Scientist: The target is an Hpt domain-containing protein from Myxococcia, possibly just one domain of it: MSERKPPIRSTQEDVPDLVQAIDRFVIGLAERIDAIQDAELQASLAELGRLAGALAGDADRLGYPGLALVARNAVSASTDGKRDAVQDAVVELTEIAQRVRQGHRGAA

The starting nanobody, numbered sequentially along its chain, is: QVQLQESGGGLVQAGGSLRLSCAASERTFSRYAMGWFRQGPGKEREFAAAISIRGGTTYYADSVKGRFTISRDNDKNTVYLQMNSLKPDDTAVYYCAAMRYIRLNYYDRPSLYTYWGQGTQVTVSS

Backbone model:
């Protein structure tokens, strides 16, 4: 199964006051996803939930509602303690984060 | 405990095509990102291609872009490398490898991959 999904742009990209915050968010996104993946690999589900929750809040504020939804699904999975569901959520988070980076001006 | 077995290597003339396969014996294969690496005579092992767990994102070394295509079939626990327009410089042992997560910035380093196949020889004659 091979399918290419479109890049994701911020719904707030035309708000001048948010331009720098959005840029910083996207630039730092890979490191935040790495940390969430590491938390899953270490079975640190409380830490994973904390990191994904913070990510969801930032994503909502900065105009990435799809990313926020997937991050909150990771929080829910971590709370339930179901390891396969947590990995599935982290995989989805990784994929949508890459689409966010592909959609951002100046991301390359 | 992921075992990887490559097949499909062989001798081919320049300009030809080969399709490599990498079968996994472990039924959790669908939880790993997959990559292909190659090691030519007297060279270091180098990245060729990678594919995300669900197959939605692919990555290629510049030297193979446009000529090689990575794909996966999670129902068959198999990853493929379609190699077209082969050149003598493509001569190498090709290795299949697996890692739990593809990193957004780091997908091409051998140290990121936990499981490796035995390799299959591809020889491209001029």
């Amino acid at each position: 199964m091979s399918e290419r999904k479109p890049p994701i742009r911020s719904t707030q990209e035309d708000v001048p006051d948010l331009v720098q915050a959005i840029d910083r968010f996207v630039i730092g996104l890979a490191e935040r996803i790495d940390a969430i993946q590491d938390a899953e690999l270490q079975a640190s589900l409380a830490e994973l939930g904390r990191l994904a929750g913070a990510l969801a809040g930032d994503a909502d504020r900065l105009g990435y509602p799809g990313l926020a939804l997937v991050a909150r699904n990771a929080v829910s999975a971590s709370t339930d303690g179901k390891r396969d569901a947590v990995q599935d959520a982290v995989v989805e988070l990784t994929e949508i984060a890459q689409r966010v980076r592909q959609g951002h001006r100046g991301a390359a | 405990q992921v075992q990887l077995q490559e097949s499909g290597g062989g001798l081919v003339q320049a300009g030809g095509s080969l399709r490599l396969s990498c079968a996994a014996s472990e039924r959790t294969f669908s939880r790993y990102a997959m990559g292909w690496f190659r090691q030519g005579p007297g060279k270091e092992r180098e990245f060729a291609a990678a594919i995300s767990i669900r197959g939605g994102t692919t990555y290629y070394a510049d030297s193979v872009k446009g000529r090689f295509t990575i794909s996966r079939d999670n129902d068959k626990n198999t990853v493929y490398l379609q190699m077209n327009s082969l050149k003598p410089d493509d001569t190498a042992v090709y290795y299949c490898a697996a890692m739990r997560y593809i990193r957004l910035n780091y997908y091409d380093r051998p140290s990121l991959y936990t499981y490796w196949g035995q390799g299959t020889q591809v020889t491209v004659s001029s």

Colleague: All structures and outcomes here come from computed predictions, not from measurements of binding.

Scientist: What does Tyr101→Asp do? This CDR3 tyrosine lies against the target's Gln37, Glu40, Leu41, Gln87, Val90 and Val91, and hydrogen-bonds to Glu40.

Colleague: Predicted affinity falls sharply, and the nanobody cannot be placed reliably. Aspartate probably leaves the leucine and valines uncovered while bringing negative charge near Glu40.

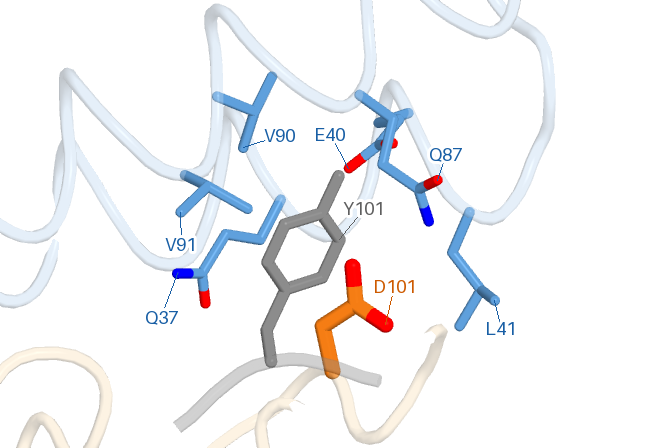
Tyr101→Asp near the target's Gln37, Glu40, Leu41, Gln87, Val90 and Val91, with the old side chain gray, the new one orange and target residues blue. Throughout, dashed lines are the polar contacts of just the one model drawn; the text follows the consensus of the predictions, so the two can differ.

Scientist: What about Arg54→Phe, Tyr101→Glu and Leu104→Asp together? Besides the tyrosine's contacts, CDR2's Arg54 touches the target's Val91 and Glu95. CDR3's Leu104 nestles among Ala30, Ile33, Thr94, Ala97, Gln98 and Arg101, with a backbone hydrogen bond to that arginine.

Colleague: The design ranks far lower, with no dependable binding geometry. Burying carboxylates in largely nonpolar sites is likely costly, though the three effects cannot be separated.

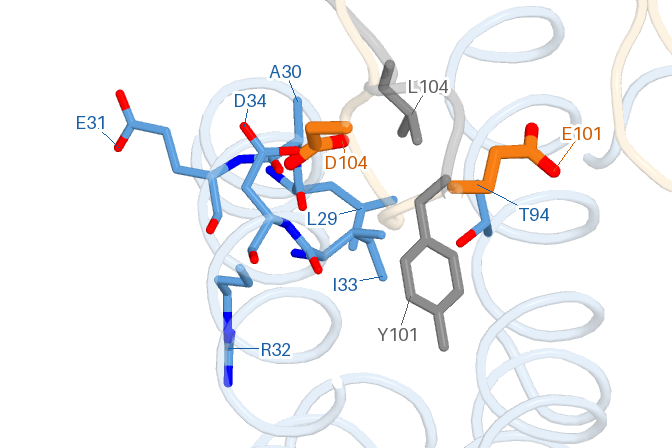
Leu104→Asp and Tyr101→Glu, laid onto the earlier pose, with target residues Leu29 through Asp34 and Thr94.

Scientist: And Tyr59→Leu in CDR2, where the tyrosine only grazes the target's Gln98?

Colleague: That is predicted to be helpful, and the design becomes the current lead. Leucine makes no lasting contact with the target, so the contacts don't explain the gain.

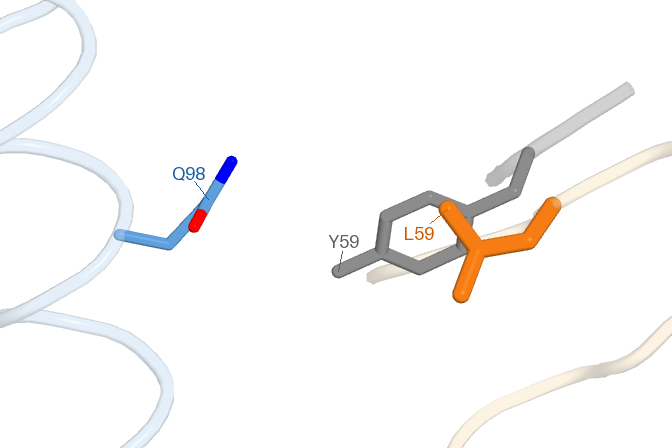
Tyr59→Leu with the target's Gln98.

Scientist: Keeping Leu59, suppose we add Arg31→Phe, Gly55→Asn and Asn105→Gly. CDR1's Arg31 forms salt bridges with the target's Asp84 and Asp88 and a backbone hydrogen bond to Gln87. Gly55 has no regular partner, and Asn105 hydrogen-bonds to the target's Arg101.

Colleague: Predicted affinity is much lower, and the binding position becomes uncertain. Phenylalanine cannot pair with the aspartates, which may matter, but the other mutations could also contribute.

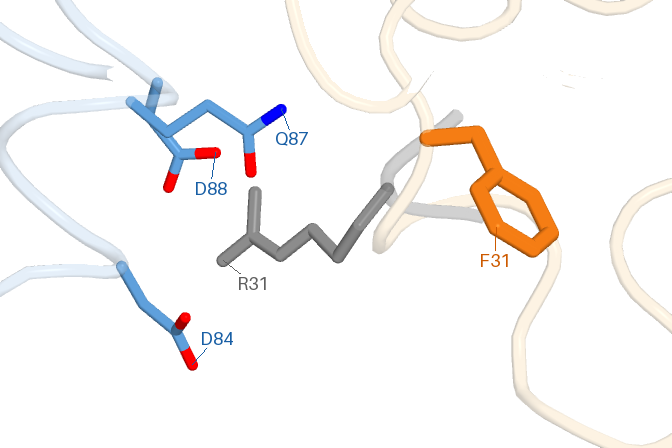
Arg31→Phe, laid onto the earlier pose, with the target's Asp84, Gln87 and Asp88.

Scientist: How does Ile102→Phe fare alone? This CDR3 residue meets the target only through a backbone hydrogen bond to Gln37.

Colleague: It is inferior by the score. The backbone bond survives and the ring finds no partner. Elsewhere, the binder's Arg31 loses its salt bridge to Asp84, while its Arg103 gains one to Asp34. These mixed shifts offer no clear explanation.

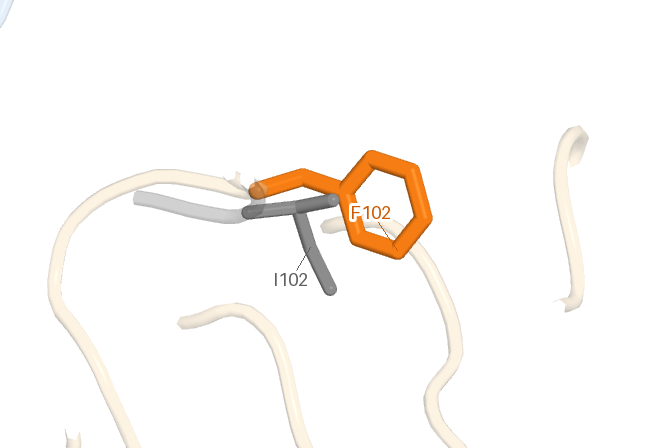
Ile102→Phe, with no target residue close enough to be drawn.

Scientist: What if Tyr101→Gly removes the side chain that covers the target's Leu41, Val90 and Val91 and bonds to Glu40?

Colleague: The mutation is predicted to be very harmful, leaving no trustworthy model of the complex. Glycine adds no charge, so repulsion probably isn't the whole story with aspartate. Losing the ring and its hydroxyl seems sufficient.

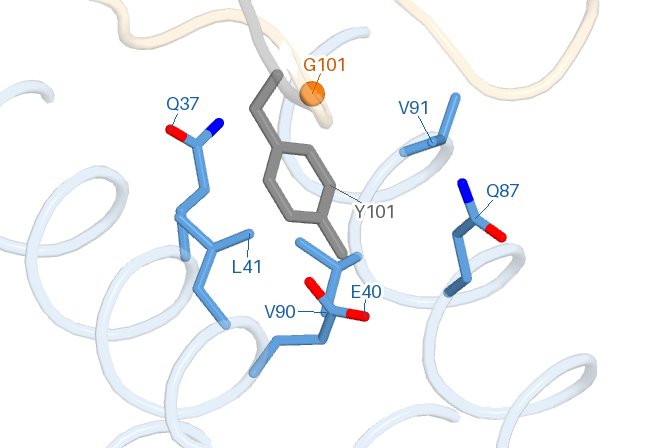
Tyr101→Gly with the target's Gln37, Glu40, Leu41, Gln87, Val90 and Val91.

Scientist: Take Ile102→Phe with Asn105→Ala and Tyr106→Gly, all in CDR3. Ile102's backbone bonds to the target's Gln37, Asn105 bonds to its Arg101, and Tyr106 makes no persistent contact.

Colleague: Predicted affinity rises, and the current lead now carries these three plus Leu59. Phe102 keeps the backbone bond. Ala105 rests against the target's Ala30 and Glu31, and the backbones of Ala105 and Gly106 both hydrogen-bond to Asp34. The binder's Arg103 also gains a salt bridge to Asp34 and its Thr57 reaches Gln98, although its Arg31 lets go of Asp84.

Smaller side chains may let the loop settle closer, offering backbone NH groups to the carboxylate. Since Phe102 alone ranks lower, the gain apparently needs one or both of the other mutations.

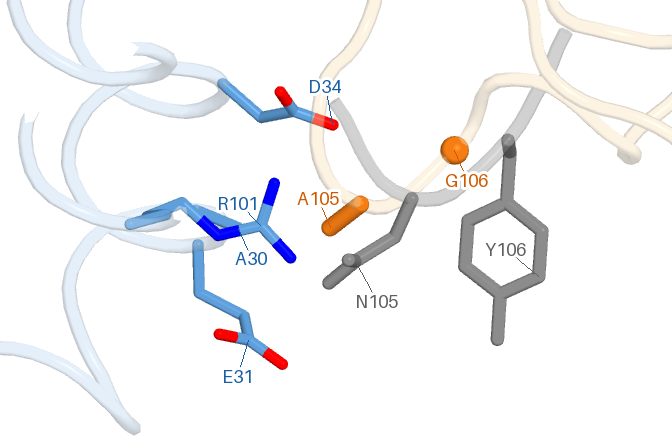
Asn105→Ala and Tyr106→Gly with the target's Ala30, Glu31, Asp34 and Arg101.

Scientist: From there, what about Arg103→Leu? This CDR3 arginine forms salt bridges with the target's Asp34 and Asp38, and both touches and hydrogen-bonds to Gln37.

Colleague: It ranks far below the current lead, and no convincing complex emerges. Leucine offers neither charge nor side-chain hydrogen bonds, so it is probably a poor match for this acidic stretch of helix.

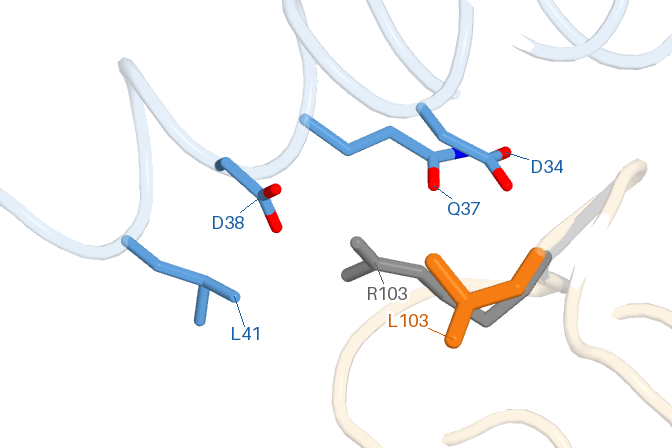
Arg103→Leu with the target's Asp34, Gln37, Asp38 and Leu41.

Scientist: Consider Tyr101→Val. In the current lead, the tyrosine contacts the target's Gln37, Leu41, Val90 and Val91 and still bonds to Glu40.

Colleague: Predicted affinity falls steeply, and the placement is unreliable. Being nonpolar is evidently not enough. Like glycine and aspartate, valine presumably lacks the reach to fill this site and bond to Glu40.

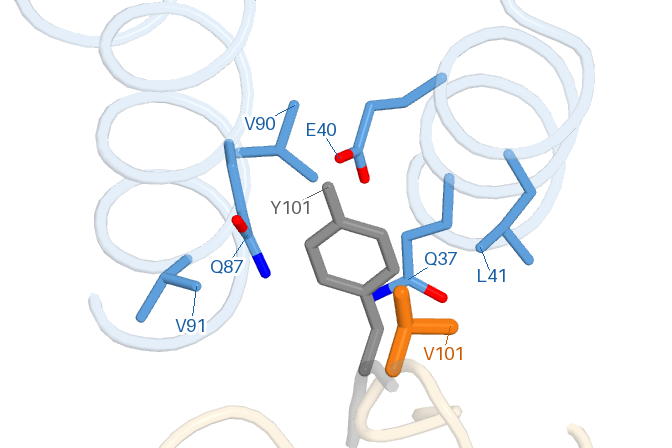
Tyr101→Val with the target's Gln37, Glu40, Leu41, Gln87, Val90 and Val91.

Scientist: What happens with Arg31→Lys, Arg54→Gly and Arg103→Trp? These arginines now pair with the target's Asp88, with Glu92 and Glu95, and with Asp34 and Asp38, respectively.

Colleague: By the score, that design is far inferior. The nanobody shifts position: Lys31 touches the target's Val91, Trp103 lies against its Ala30 and Arg101, and Gly54 has no stable partner. Losing salt bridges from all three loops plausibly unseats it.

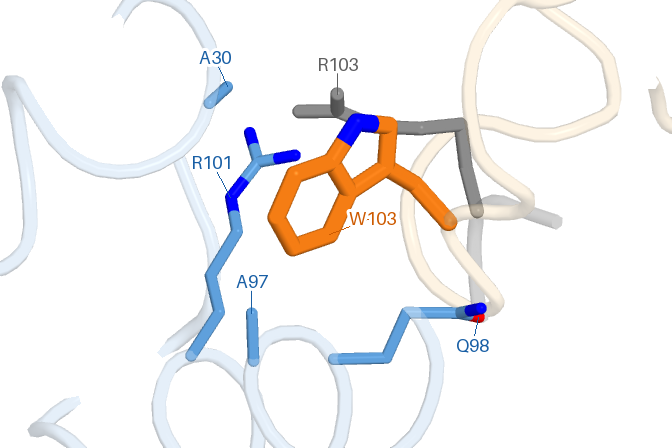
Arg103→Trp, with the old binder laid onto the new pose, near the target's Ala30, Ala97, Gln98 and Arg101.

Scientist: How about Ile53→Pro, Phe102→Leu and Ala105→Asn? CDR2's Ile53 touches the target's Val91, Phe102's backbone bonds to Gln37, and Ala105 sits against Ala30 and Glu31 while bonding to Asp34.

Colleague: Predicted affinity is lower. Pro53 and Leu102 preserve their contacts, and Asn105 adds a hydrogen bond to Asp34 but no longer rests on Ala30 and Glu31. The binder's Arg100 gains a salt bridge, while its Arg54 and Arg103 lose theirs to Glu95 and Asp34. The new bonds may not repay the lost fit.

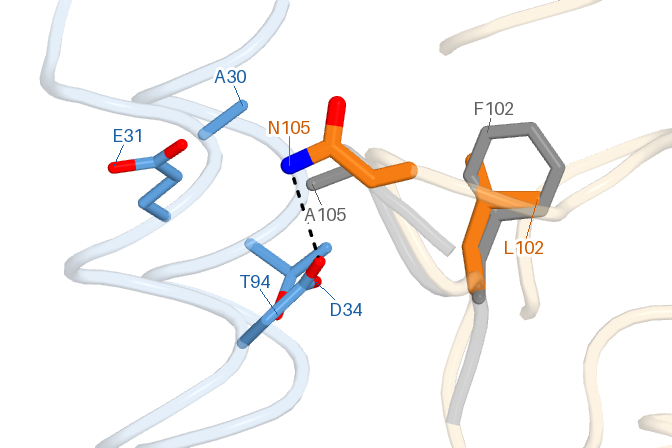
Ala105→Asn and Phe102→Leu with the target's Ala30, Glu31, Asp34 and Thr94.

Scientist: And Gly55→Lys, Arg100→Ser and Leu104→Trp? Gly55 is free of regular contacts, and CDR3's Arg100 touches the target's Leu41 and hydrogen-bonds to Gln87. Leu104 fits among Ala30, Ile33, Thr94 and Gln98, its backbone now bonded to Asp34.

Colleague: Together they are predicted to be very harmful, and the model finds no reliable arrangement. Tryptophan may overfill the leucine's site and serine may be too short to reach Gln87, but neither is tested alone.

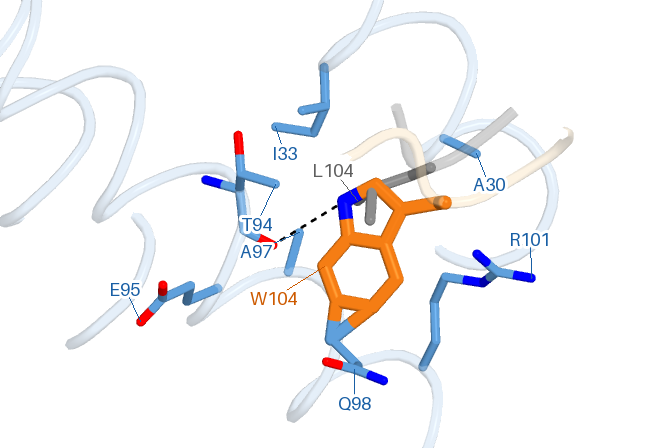
Leu104→Trp with the target's Ala30, Ile33, Thr94, Glu95, Ala97, Gln98 and Arg101.

Scientist: What of Phe102→Ile, Arg103→Lys and Ala105→Ile? The old residues supply the backbone bond to the target's Gln37, the salt bridges to Asp34 and Asp38, and the close fit against Ala30 and Glu31.

Colleague: The design ranks much lower. Ile102 keeps its bond, but Lys103 forms a salt bridge only with Asp38. Ile105 still touches Ala30 and Glu31, yet both it and Gly106 lose their backbone bonds to Asp34. Lysine may span the aspartates less well than arginine's broad guanidinium group, and isoleucine may prop the loop away.

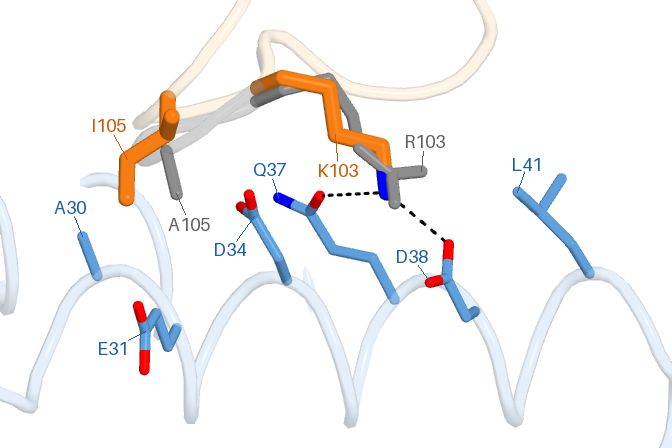
Arg103→Lys and Ala105→Ile with the target's Ala30, Glu31, Asp34, Gln37, Asp38 and Leu41.

Scientist: Suppose we combine Arg31→Tyr, Arg54→Tyr and Leu104→Arg. The arginines pair with the target's Asp88, Glu92 and Glu95, and the leucine lies by its Ala30, Ile33 and Thr94.

Colleague: Predicted affinity falls a long way, with no credible docking. The design removes positive charge from acidic surroundings and puts it in a largely nonpolar site near the target's Arg101. Either could be responsible.

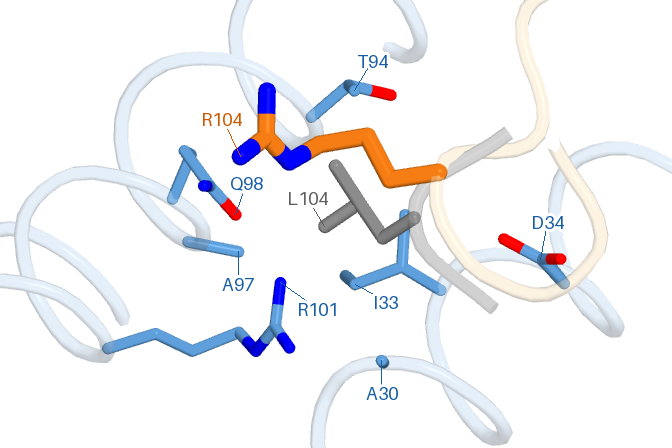
Leu104→Arg, laid onto the earlier pose, with the target's Ala30, Ile33, Asp34, Thr94, Ala97, Gln98 and Arg101.

Scientist: Then Arg54→Tyr, Phe102→Gln and Arg103→Lys? Arg54 pairs with the target's Glu92 and Glu95, Phe102's backbone with Gln37, and Arg103 with Asp34 and Asp38.

Colleague: This one is far inferior by the score, and its binding mode is unresolved. Weakening both acidic attachment points is a plausible cause, although Gln102 may also play a part.

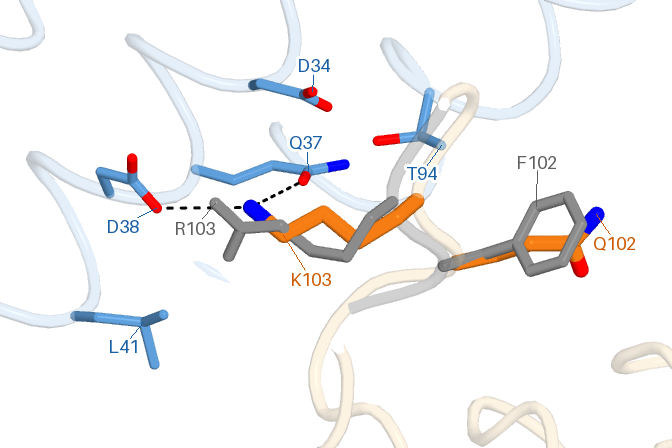
Arg103→Lys and Phe102→Gln with the target's Asp34, Gln37, Asp38, Leu41 and Thr94.

Scientist: What about Ser30→Arg, Gly55→Leu and Gly106→Ala? Neither CDR1's Ser30 nor CDR2's Gly55 consistently meets the target, while Gly106's backbone bonds to its Asp34.

Colleague: Predicted affinity is far lower. Arg30 finds no partner, Leu55 touches the target's Glu95, and Ala106 keeps the backbone bond. Some contacts appear elsewhere, but the binder's Ile53 and Thr57 leave Val91 and Gln98. Replacing glycines may strain the loops, though the contacts don't readily explain so large a drop.

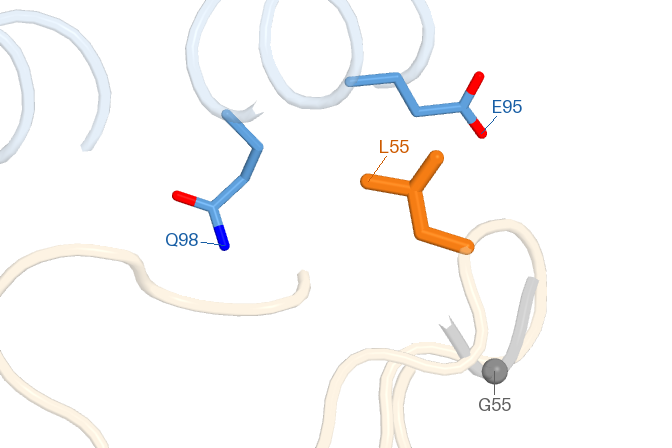
Gly55→Leu, with the old binder laid onto the new pose, near the target's Glu95 and Gln98.

Scientist: And Arg54→Asn, Gly55→Leu and Phe102→Val? Arg54 has its salt bridges to the target's Glu92 and Glu95, Gly55 has no steady partner, and Phe102 has its backbone bond to Gln37.

Colleague: They rank far lower. Asn54 manages only a hydrogen bond to Glu95, Leu55 makes no lasting contact, and Val102 retains the backbone bond. The binder's Arg31 regains Asp84, but its Thr57 loses Gln98. Giving up the charge pairing at position 54 probably contributes, and so may losing the flexible glycine.

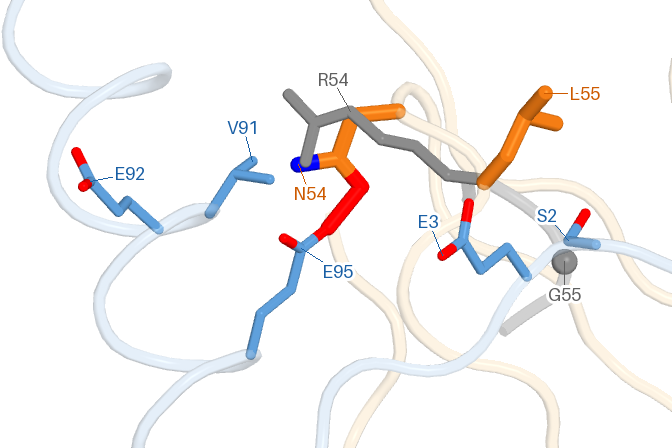
Arg54→Asn and Gly55→Leu with the target's Ser2, Glu3, Val91, Glu92 and Glu95.

Scientist: Which design comes out best overall?

Colleague: The one carrying Tyr59→Leu, Ile102→Phe, Asn105→Ala and Tyr106→Gly. It ranks far above the start, and its interface is predicted with confidence.

Its sequence is: QVQLQESGGGLVQAGGSLRLSCAASERTFSRYAMGWFRQGPGKEREFAAAISIRGGTTLYADSVKGRFTISRDNDKNTVYLQMNSLKPDDTAVYYCAAMRYFRLAGYDRPSLYTYWGQGTQVTVSS

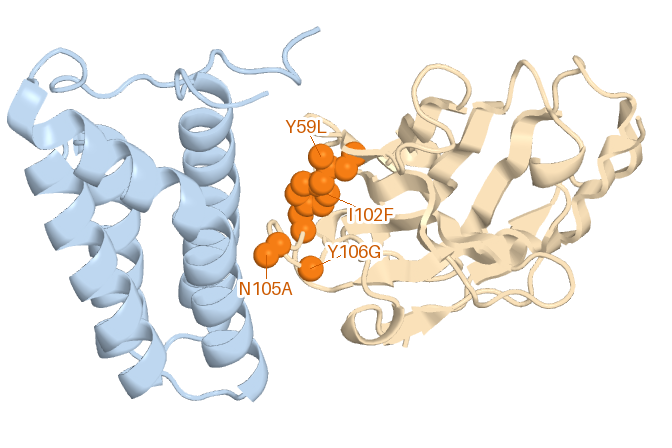
The whole final complex, with the target pale blue, the binder pale orange and side chains that differ from the start as orange spheres.

Scientist: So what does this target want from a binder?

Colleague: The predictions favor a CDR3 that fills the nonpolar sites on the target's helices and complements the surrounding acids. Single mutations give the clearest evidence for the binder's Tyr101, whose ring covers Leu41, Val90 and Val91 while its hydroxyl can bond to Glu40, and for its Arg103, which spans Asp34 and Asp38.

Combined mutations give less direct support for a medium-sized nonpolar residue like Leu104, small residues at 105 and 106 that let the backbone approach the target's Asp34, and glycine at 55. They also favor keeping the binder's Arg31 opposite Asp88, Arg54 opposite Glu92 and Glu95, and Arg100 beside Leu41 and Gln87. Position 102 contacts the target through its backbone, and leucine at 59 helps for reasons the contacts don't show.

The predictions argue against small or acidic residues at 101, charge or extra bulk at 104, larger side chains at 105 and 106, and replacing the arginines that face the target's acids.